The starting design is a 116-residue nanobody for which no confident pose is found on its target, a DUF6950 domain-containing protein from Hyphomicrobiales. All structures and effects described here are computed, coming from comparisons of predicted complexes rather than from measurement.

Target sequence: MRETDALDDYLSEERNHPFEWSSRRNGDCQLFLAGWVERIGWPGAGLPWRNRYSNENEARILLGERGGAVSAWCDLLGPPRMGSAARRGDVGQMAVDGWHLGMICTGTMWVIRAGEGGIRFVRPRTEIIVWDVGFS

Starting nanobody: EVQLVESGGGQVETGGSLRLSCQASGSVSSIKAYAWFRQRPGKEREFVATINLYHGVKTYGSSVKGRFTISRDNAKSTVYLQMNSLKPEDTAVYYCYAEWGDDESWGQGTQVTVSS

This is the structural model for those sequences.
Amino acid sequence: MRETDALDDYLSEERNHPFEWSSRRNGDCQLFLAGWVERIGWPGAGLPWRNRYSNENEARILLGERGGAVSAWCDLLGPPRMGSAARRGDVGQMAVDGWHLGMICTGTMWVIRAGEGGIRFVRPRTEIIVWDVGFS
Amino acid sequence: EVQLVESGGGQVETGGSLRLSCQASGSVSSIKAYAWFRQRPGKEREFVATINLYHGVKTYGSSVKGRFTISRDNAKSTVYLQMNSLKPEDTAVYYCYAEWGDDESWGQGTQVTVSS
């Protein structure tokens, strides 16, 4: 069993948080990623989005102004990596039904903010756009 | 605790330029990021720009990208907002913001007025 790392600590904290649009507590799927990268060396990642929207429609409008979730993450982290390079701590975006689902690589699986609150581990069947965040 | 003091606000004609400054004092070594927000008349406070002190990455609001530039001077614990090609809709109170430790600080704001 490997030692606990910063991602384990972050996920333990987030496990019991409710889903909440645009919260300071990283309550939606994009702010879940913002909270993670802030912890590991990207302070201010969530500032453009926090306290800016209260529902899905408003979130889509705000992200649309930035060119969508992929464009917003490129503005922060630069270009994404080639898809085969995902490692523990990397952040990703997967297109789902006209939306992008933000996720964090655990090494073997991916983790998302669950719509009912907390977190959910998944194995995506669709290509994920991935950014290296310098964690591993 | 971190204190922030803005300066550089004023009146300018459309198309003009201004540079805002924000000097930080107190626990400045704990600052992780600086940002600028603004509140336009009758609107809620909105994000303008931020600079990450760990990686130097700058992010801008869509309405100011290409016209405004955030920068900093580490030796002076000062963050700047260079505002070019100003428009009447840029008229607002501009607030300096800093994220430090697990806390945040706001300046008192400085008025920018862009005349037609």

Residues are numbered sequentially along each chain, not by an antibody scheme. Every mutation is in the nanobody, and each variant is compared with the reference, the best design up to that point.

With Val57Arg in CDR2, the predicted complex seems more loosely bound. A small branched side chain becomes long and positively charged, but neither form can be placed reliably on the target, so no contact explains the decline.

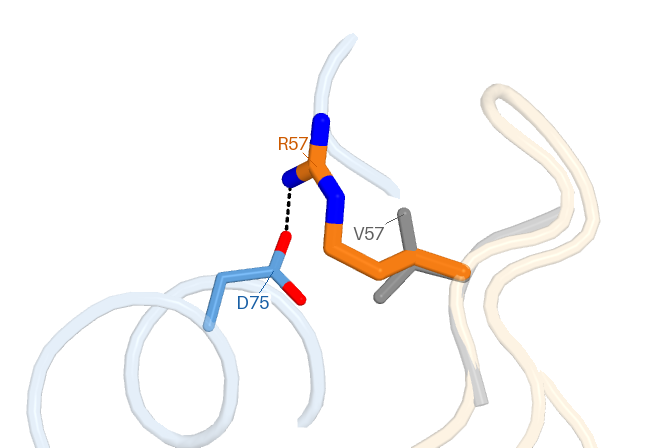
Val57Arg near target Asp75, with the old binder laid onto the new pose and the old side chain gray, the new one orange and target residues blue. Each close-up shows one of several predicted models, with close polar atoms joined by dashes; the description keeps to bonds found in a majority of the models.

The modelled interaction between the target and the Ala33Arg variant suffers. This mutation adds bulk and charge to CDR1, and the nanobody still has no settled position.

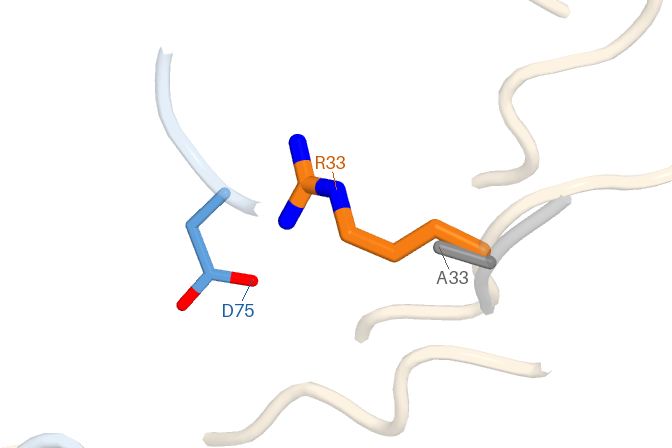
Ala33Arg near target Asp75, with the old binder laid onto the new pose.

When His55Leu is introduced into the reference, predicted binding is weakened. Leucine removes the hydrogen-bonding capacity of this CDR2 side chain, although without a dependable pose no particular bond can be said to be lost.

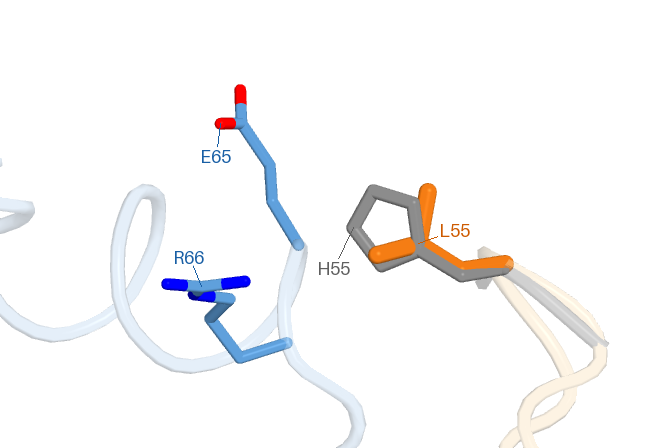
His55Leu near target Glu65 and Arg66, with the old binder laid onto the new pose.

The prediction for Asn52His and Tyr54Met in CDR2, together with Glu99Arg in CDR3, is a loss of binding. The variant gains an imidazole, gives up a phenol and reverses a charge. Its placement remains uncertain, and the three effects cannot be separated.

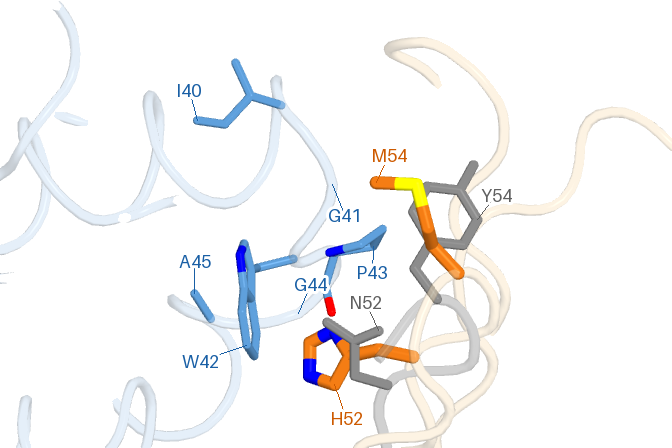
Asn52His and Tyr54Met beside target residues Ile40 to Ala45.

If Asn52His, Val57Leu and Glu99His are made together, predicted binding is likely to be poorer. Two histidines and a longer aliphatic side chain again yield no reliable pose. Asn52His is common to both triple variants, but it is not tested alone and cannot be singled out.

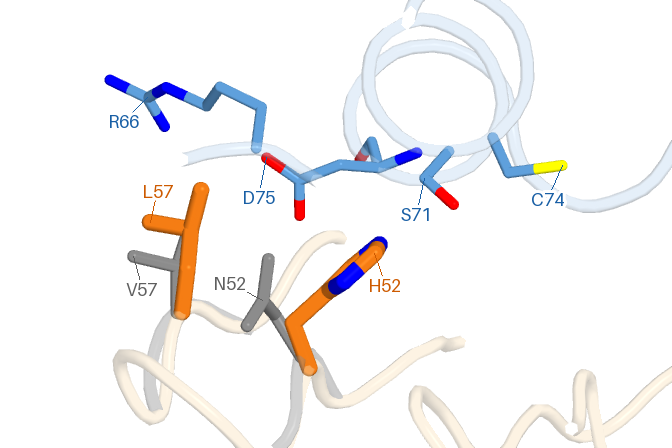
Asn52His and Val57Leu near target Arg66, Ser71, Cys74 and Asp75, with the old binder laid onto the new pose.

The Tyr54Asn variant is predicted to bind about as well as the reference. Exchanging an aromatic ring in CDR2 for a small amide makes little difference while the nanobody's position is unresolved. The starting design remains the reference.

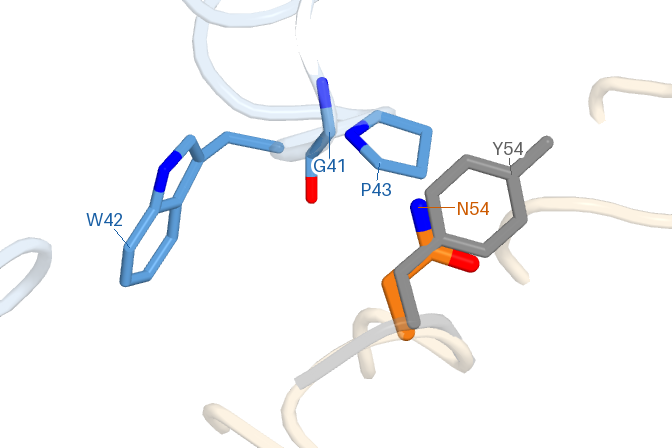
Tyr54Asn beside target Gly41, Trp42 and Pro43.

With Asn52Met, His55Arg and Thr59Val, all in CDR2, the modelled complex seems more tightly bound, and a definite pose emerges. Met52 lies against target Trp42, Pro43, Ala45 and Leu76, a nonpolar patch that plausibly suits a flexible thioether better than an amide. Arg55 rests on target Gly41 and Trp42 and forms a hydrogen bond to the Gly41 backbone. Val59 only grazes target Pro48, Arg66 and Leu76. The contacts point toward the methionine and arginine, but the gain belongs to the set, and all three are carried into the new reference.

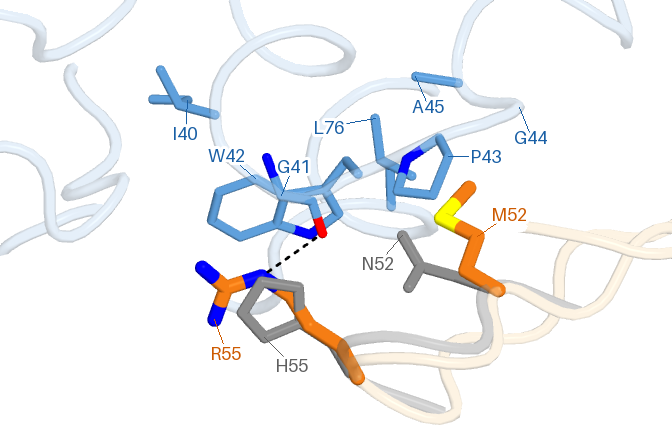
Asn52Met and His55Arg with target residues Ile40 to Ala45 and Leu76.

The predicted interaction between the target and the Glu104Trp variant suffers severely. In the reference, this CDR3 glutamate forms a salt bridge with target Arg24. A bulky, neutral indole cannot preserve that pairing, and the pose becomes uncertain. Either the missing charge or the added volume could be responsible, and Glu104 is retained.

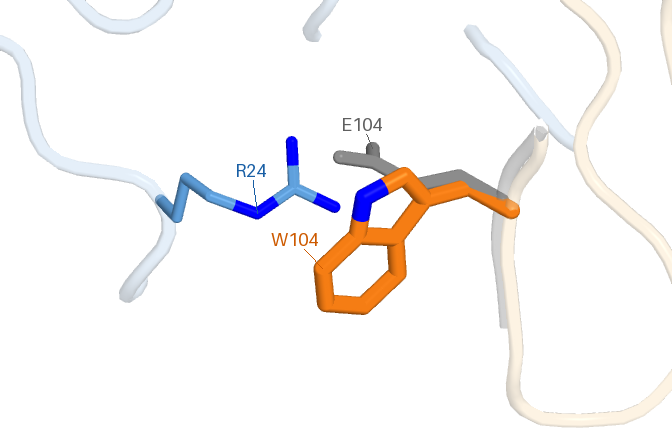
Glu104Trp near target Arg24, with the variant laid onto the earlier design's pose.

When Thr50Leu is introduced into CDR2, predicted binding is greatly improved. The threonine makes only glancing contact with target Gly44 and Leu47, whereas the leucine sits firmly against Gly44. Glycine has no side chain and leaves its backbone open to close approach, so a likely explanation is that a nonpolar group covers this spot better than one bearing a hydroxyl. Leu50 joins the reference.

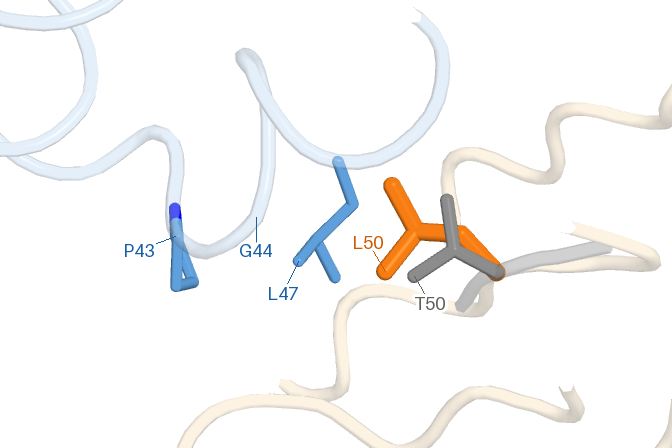
Thr50Leu with target Pro43, Gly44 and Leu47.

The prediction for Arg55Ile is a large loss of binding, and the nanobody is no longer placed with confidence. Isoleucine can neither donate the arginine's hydrogen bond to the backbone of target Gly41 nor match its reach along Gly41 and Trp42. Because this mutation stands alone, it shows that the modelled complex depends on Arg55, probably for both polarity and length.

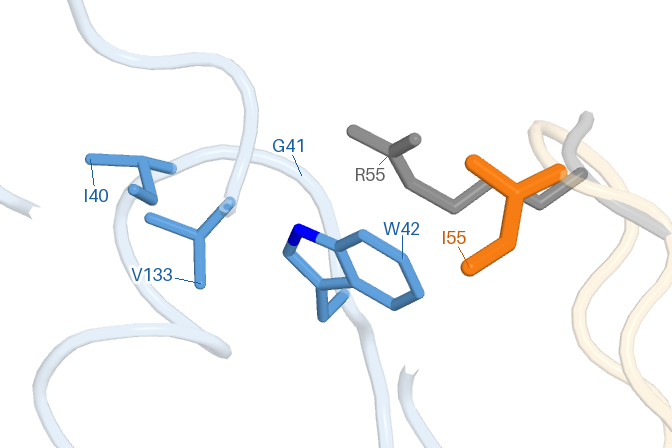
Arg55Ile near target Ile40, Gly41, Trp42 and Val133, with the variant laid onto the earlier design's pose.

If Glu99Ile is made in CDR3, predicted binding is likely to be better. The glutamate contacts target Pro43 and forms a hydrogen bond to the Gly44 backbone; the isoleucine keeps the proline contact and gives up the bond. That bond may not repay the cost of stripping water from a carboxylate next to a nonpolar surface, a cost that isoleucine avoids. Ile99 is carried forward.

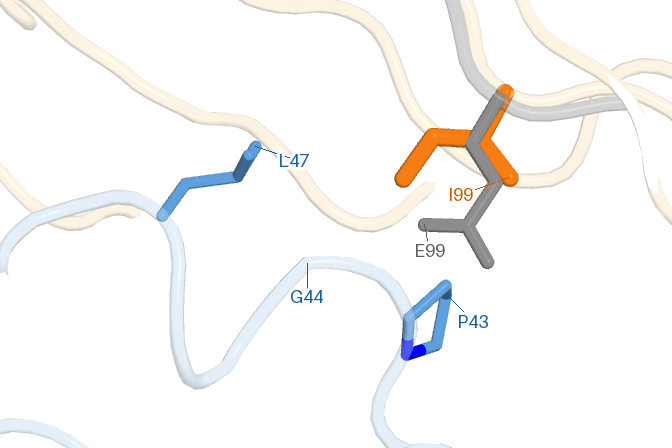
Glu99Ile with target Pro43, Gly44 and Leu47.

The Leu50Val variant is predicted to be on par with the reference. The side chain's contact shifts from target Gly44 to Leu47, and the nanobody's Met52 picks up a contact with target Leu76, which may compensate. Valine is close to threonine in shape, so its adequacy suggests that nonpolar character matters more here than the length of leucine. The reference keeps Leu50.

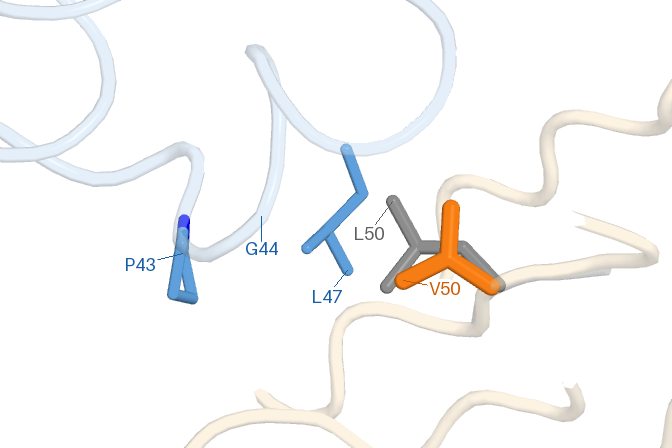
Leu50Val with target Pro43, Gly44 and Leu47.

With Leu50Phe, the modelled complex seems much more loosely bound. The ring touches more of the target than leucine does, reaching Leu47 and Pro48 as well as Gly44, but the nanobody's Ala33 loses its contact with target Pro43. The rigid ring appears too large for the space and may push CDR1 away from the loop. More contact at one position does not guarantee a better fit overall.

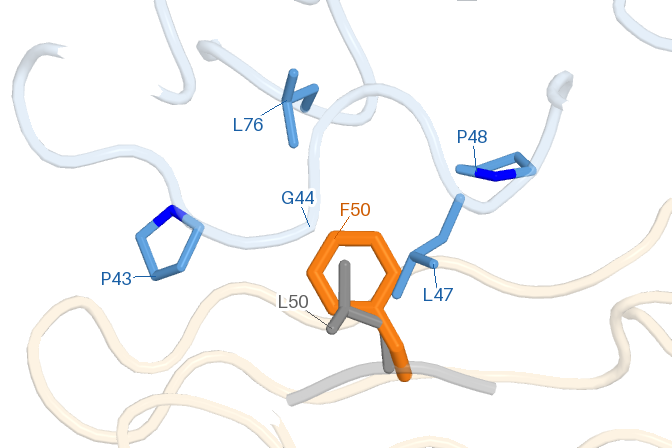
Leu50Phe with target Pro43, Gly44, Leu47, Pro48 and Leu76.

The predicted interaction between the target and the variant combining Ala33Arg, Arg55Lys and Val59Phe suffers badly, and no reliable pose remains. In the reference, Ala33 sits against target Pro43, where an arginine may lack room. Lysine keeps the charge of Arg55 but not the flat guanidinium group available for bonding to target Gly41, while phenylalanine enlarges a side chain that only brushes the target. Any of these could contribute.

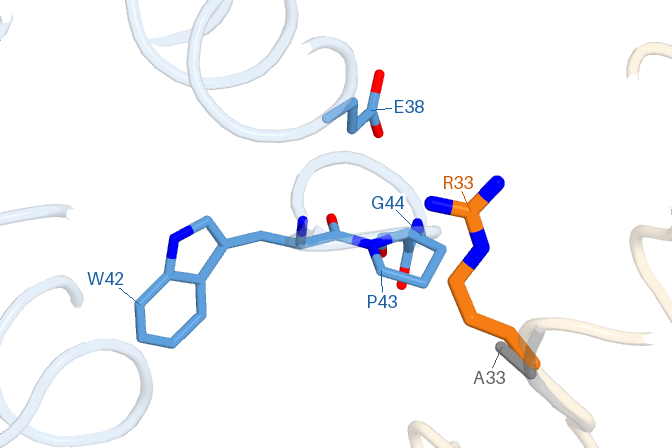
Ala33Arg near target Glu38, Trp42, Pro43 and Gly44, with the variant laid onto the earlier design's pose.

When Leu50Ile, Arg55Met and Val57Ile are introduced together, predicted binding is greatly weakened and the placement becomes uncertain. Isoleucine alters the branching of the side chain that covers target Gly44, and at position 57 it enlarges a valine that lightly touches target Trp42 and Leu76. Methionine is long but cannot replace the arginine's hydrogen bond to target Gly41. Given the Arg55Ile result, losing the arginine may be explanation enough, so the two isoleucines cannot be judged.

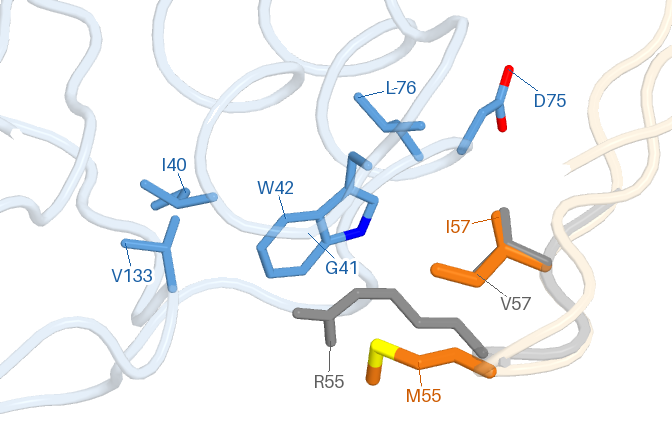
Arg55Met and Val57Ile near target Gly41, Trp42, Asp75 and Leu76.

The prediction for Met52Trp, Arg55Leu and Tyr97Trp together is a large loss of binding, again without a dependable pose. Bulky indoles replace the methionine lying on target Trp42 and Pro43 and the CDR3 tyrosine lying on target Leu47, while leucine removes the donor to the target's Gly41 backbone. Crowding is possible, but its effect cannot be separated from that of losing Arg55.

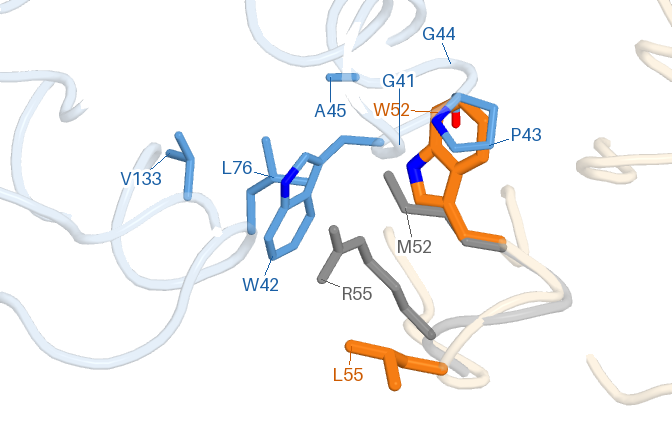
Met52Trp and Arg55Leu near target residues Gly41 to Ala45, Leu76 and Val133, with the variant laid onto the earlier design's pose.

The best design overall therefore carries Thr50Leu, Asn52Met, His55Arg, Thr59Val and Glu99Ile. It is predicted to bind far better than the starting design, with moderate confidence in the modelled interface.

Final nanobody: EVQLVESGGGQVETGGSLRLSCQASGSVSSIKAYAWFRQRPGKEREFVALIMLYRGVKVYGSSVKGRFTISRDNAKSTVYLQMNSLKPEDTAVYYCYAIWGDDESWGQGTQVTVSS

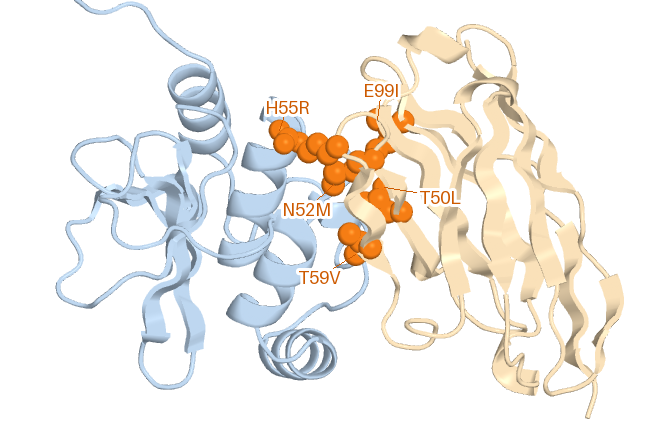
The whole final complex, with the target pale blue, the binder pale orange and the side chains that differ from the start shown as orange spheres.

The predictions favor a binder that covers the target's Gly41 to Gly44 loop with compact or flexible nonpolar side chains and makes a polar bond at its edge. Target Pro43 is central, meeting the nanobody's Lys32, Ala33, Met52 and Ile99, while Leu50 covers target Gly44 and Arg55 bonds to the Gly41 backbone. Next to the loop, the nanobody's Tyr97 and framework residues Phe37 and Phe47 gather around target Leu47, with Phe47 also reaching target Pro48. The framework adds polar links, none tested by mutation: the Tyr60 backbone to target Arg66, Ser62 to target Glu65, and Lys65 to target Asp75.

The best-supported preferences are arginine at position 55, leucine or valine at 50, and isoleucine over glutamate at 99. Methionine at 52 and alanine at 33 fit the modelled surface, on less direct evidence. Glu104 is worth keeping, although its salt bridge to target Arg24 is not among the final contacts. The predictions argue against phenylalanine at position 50, tryptophan at 104 and giving up Arg55, since every variant that replaces this arginine loses its defined pose.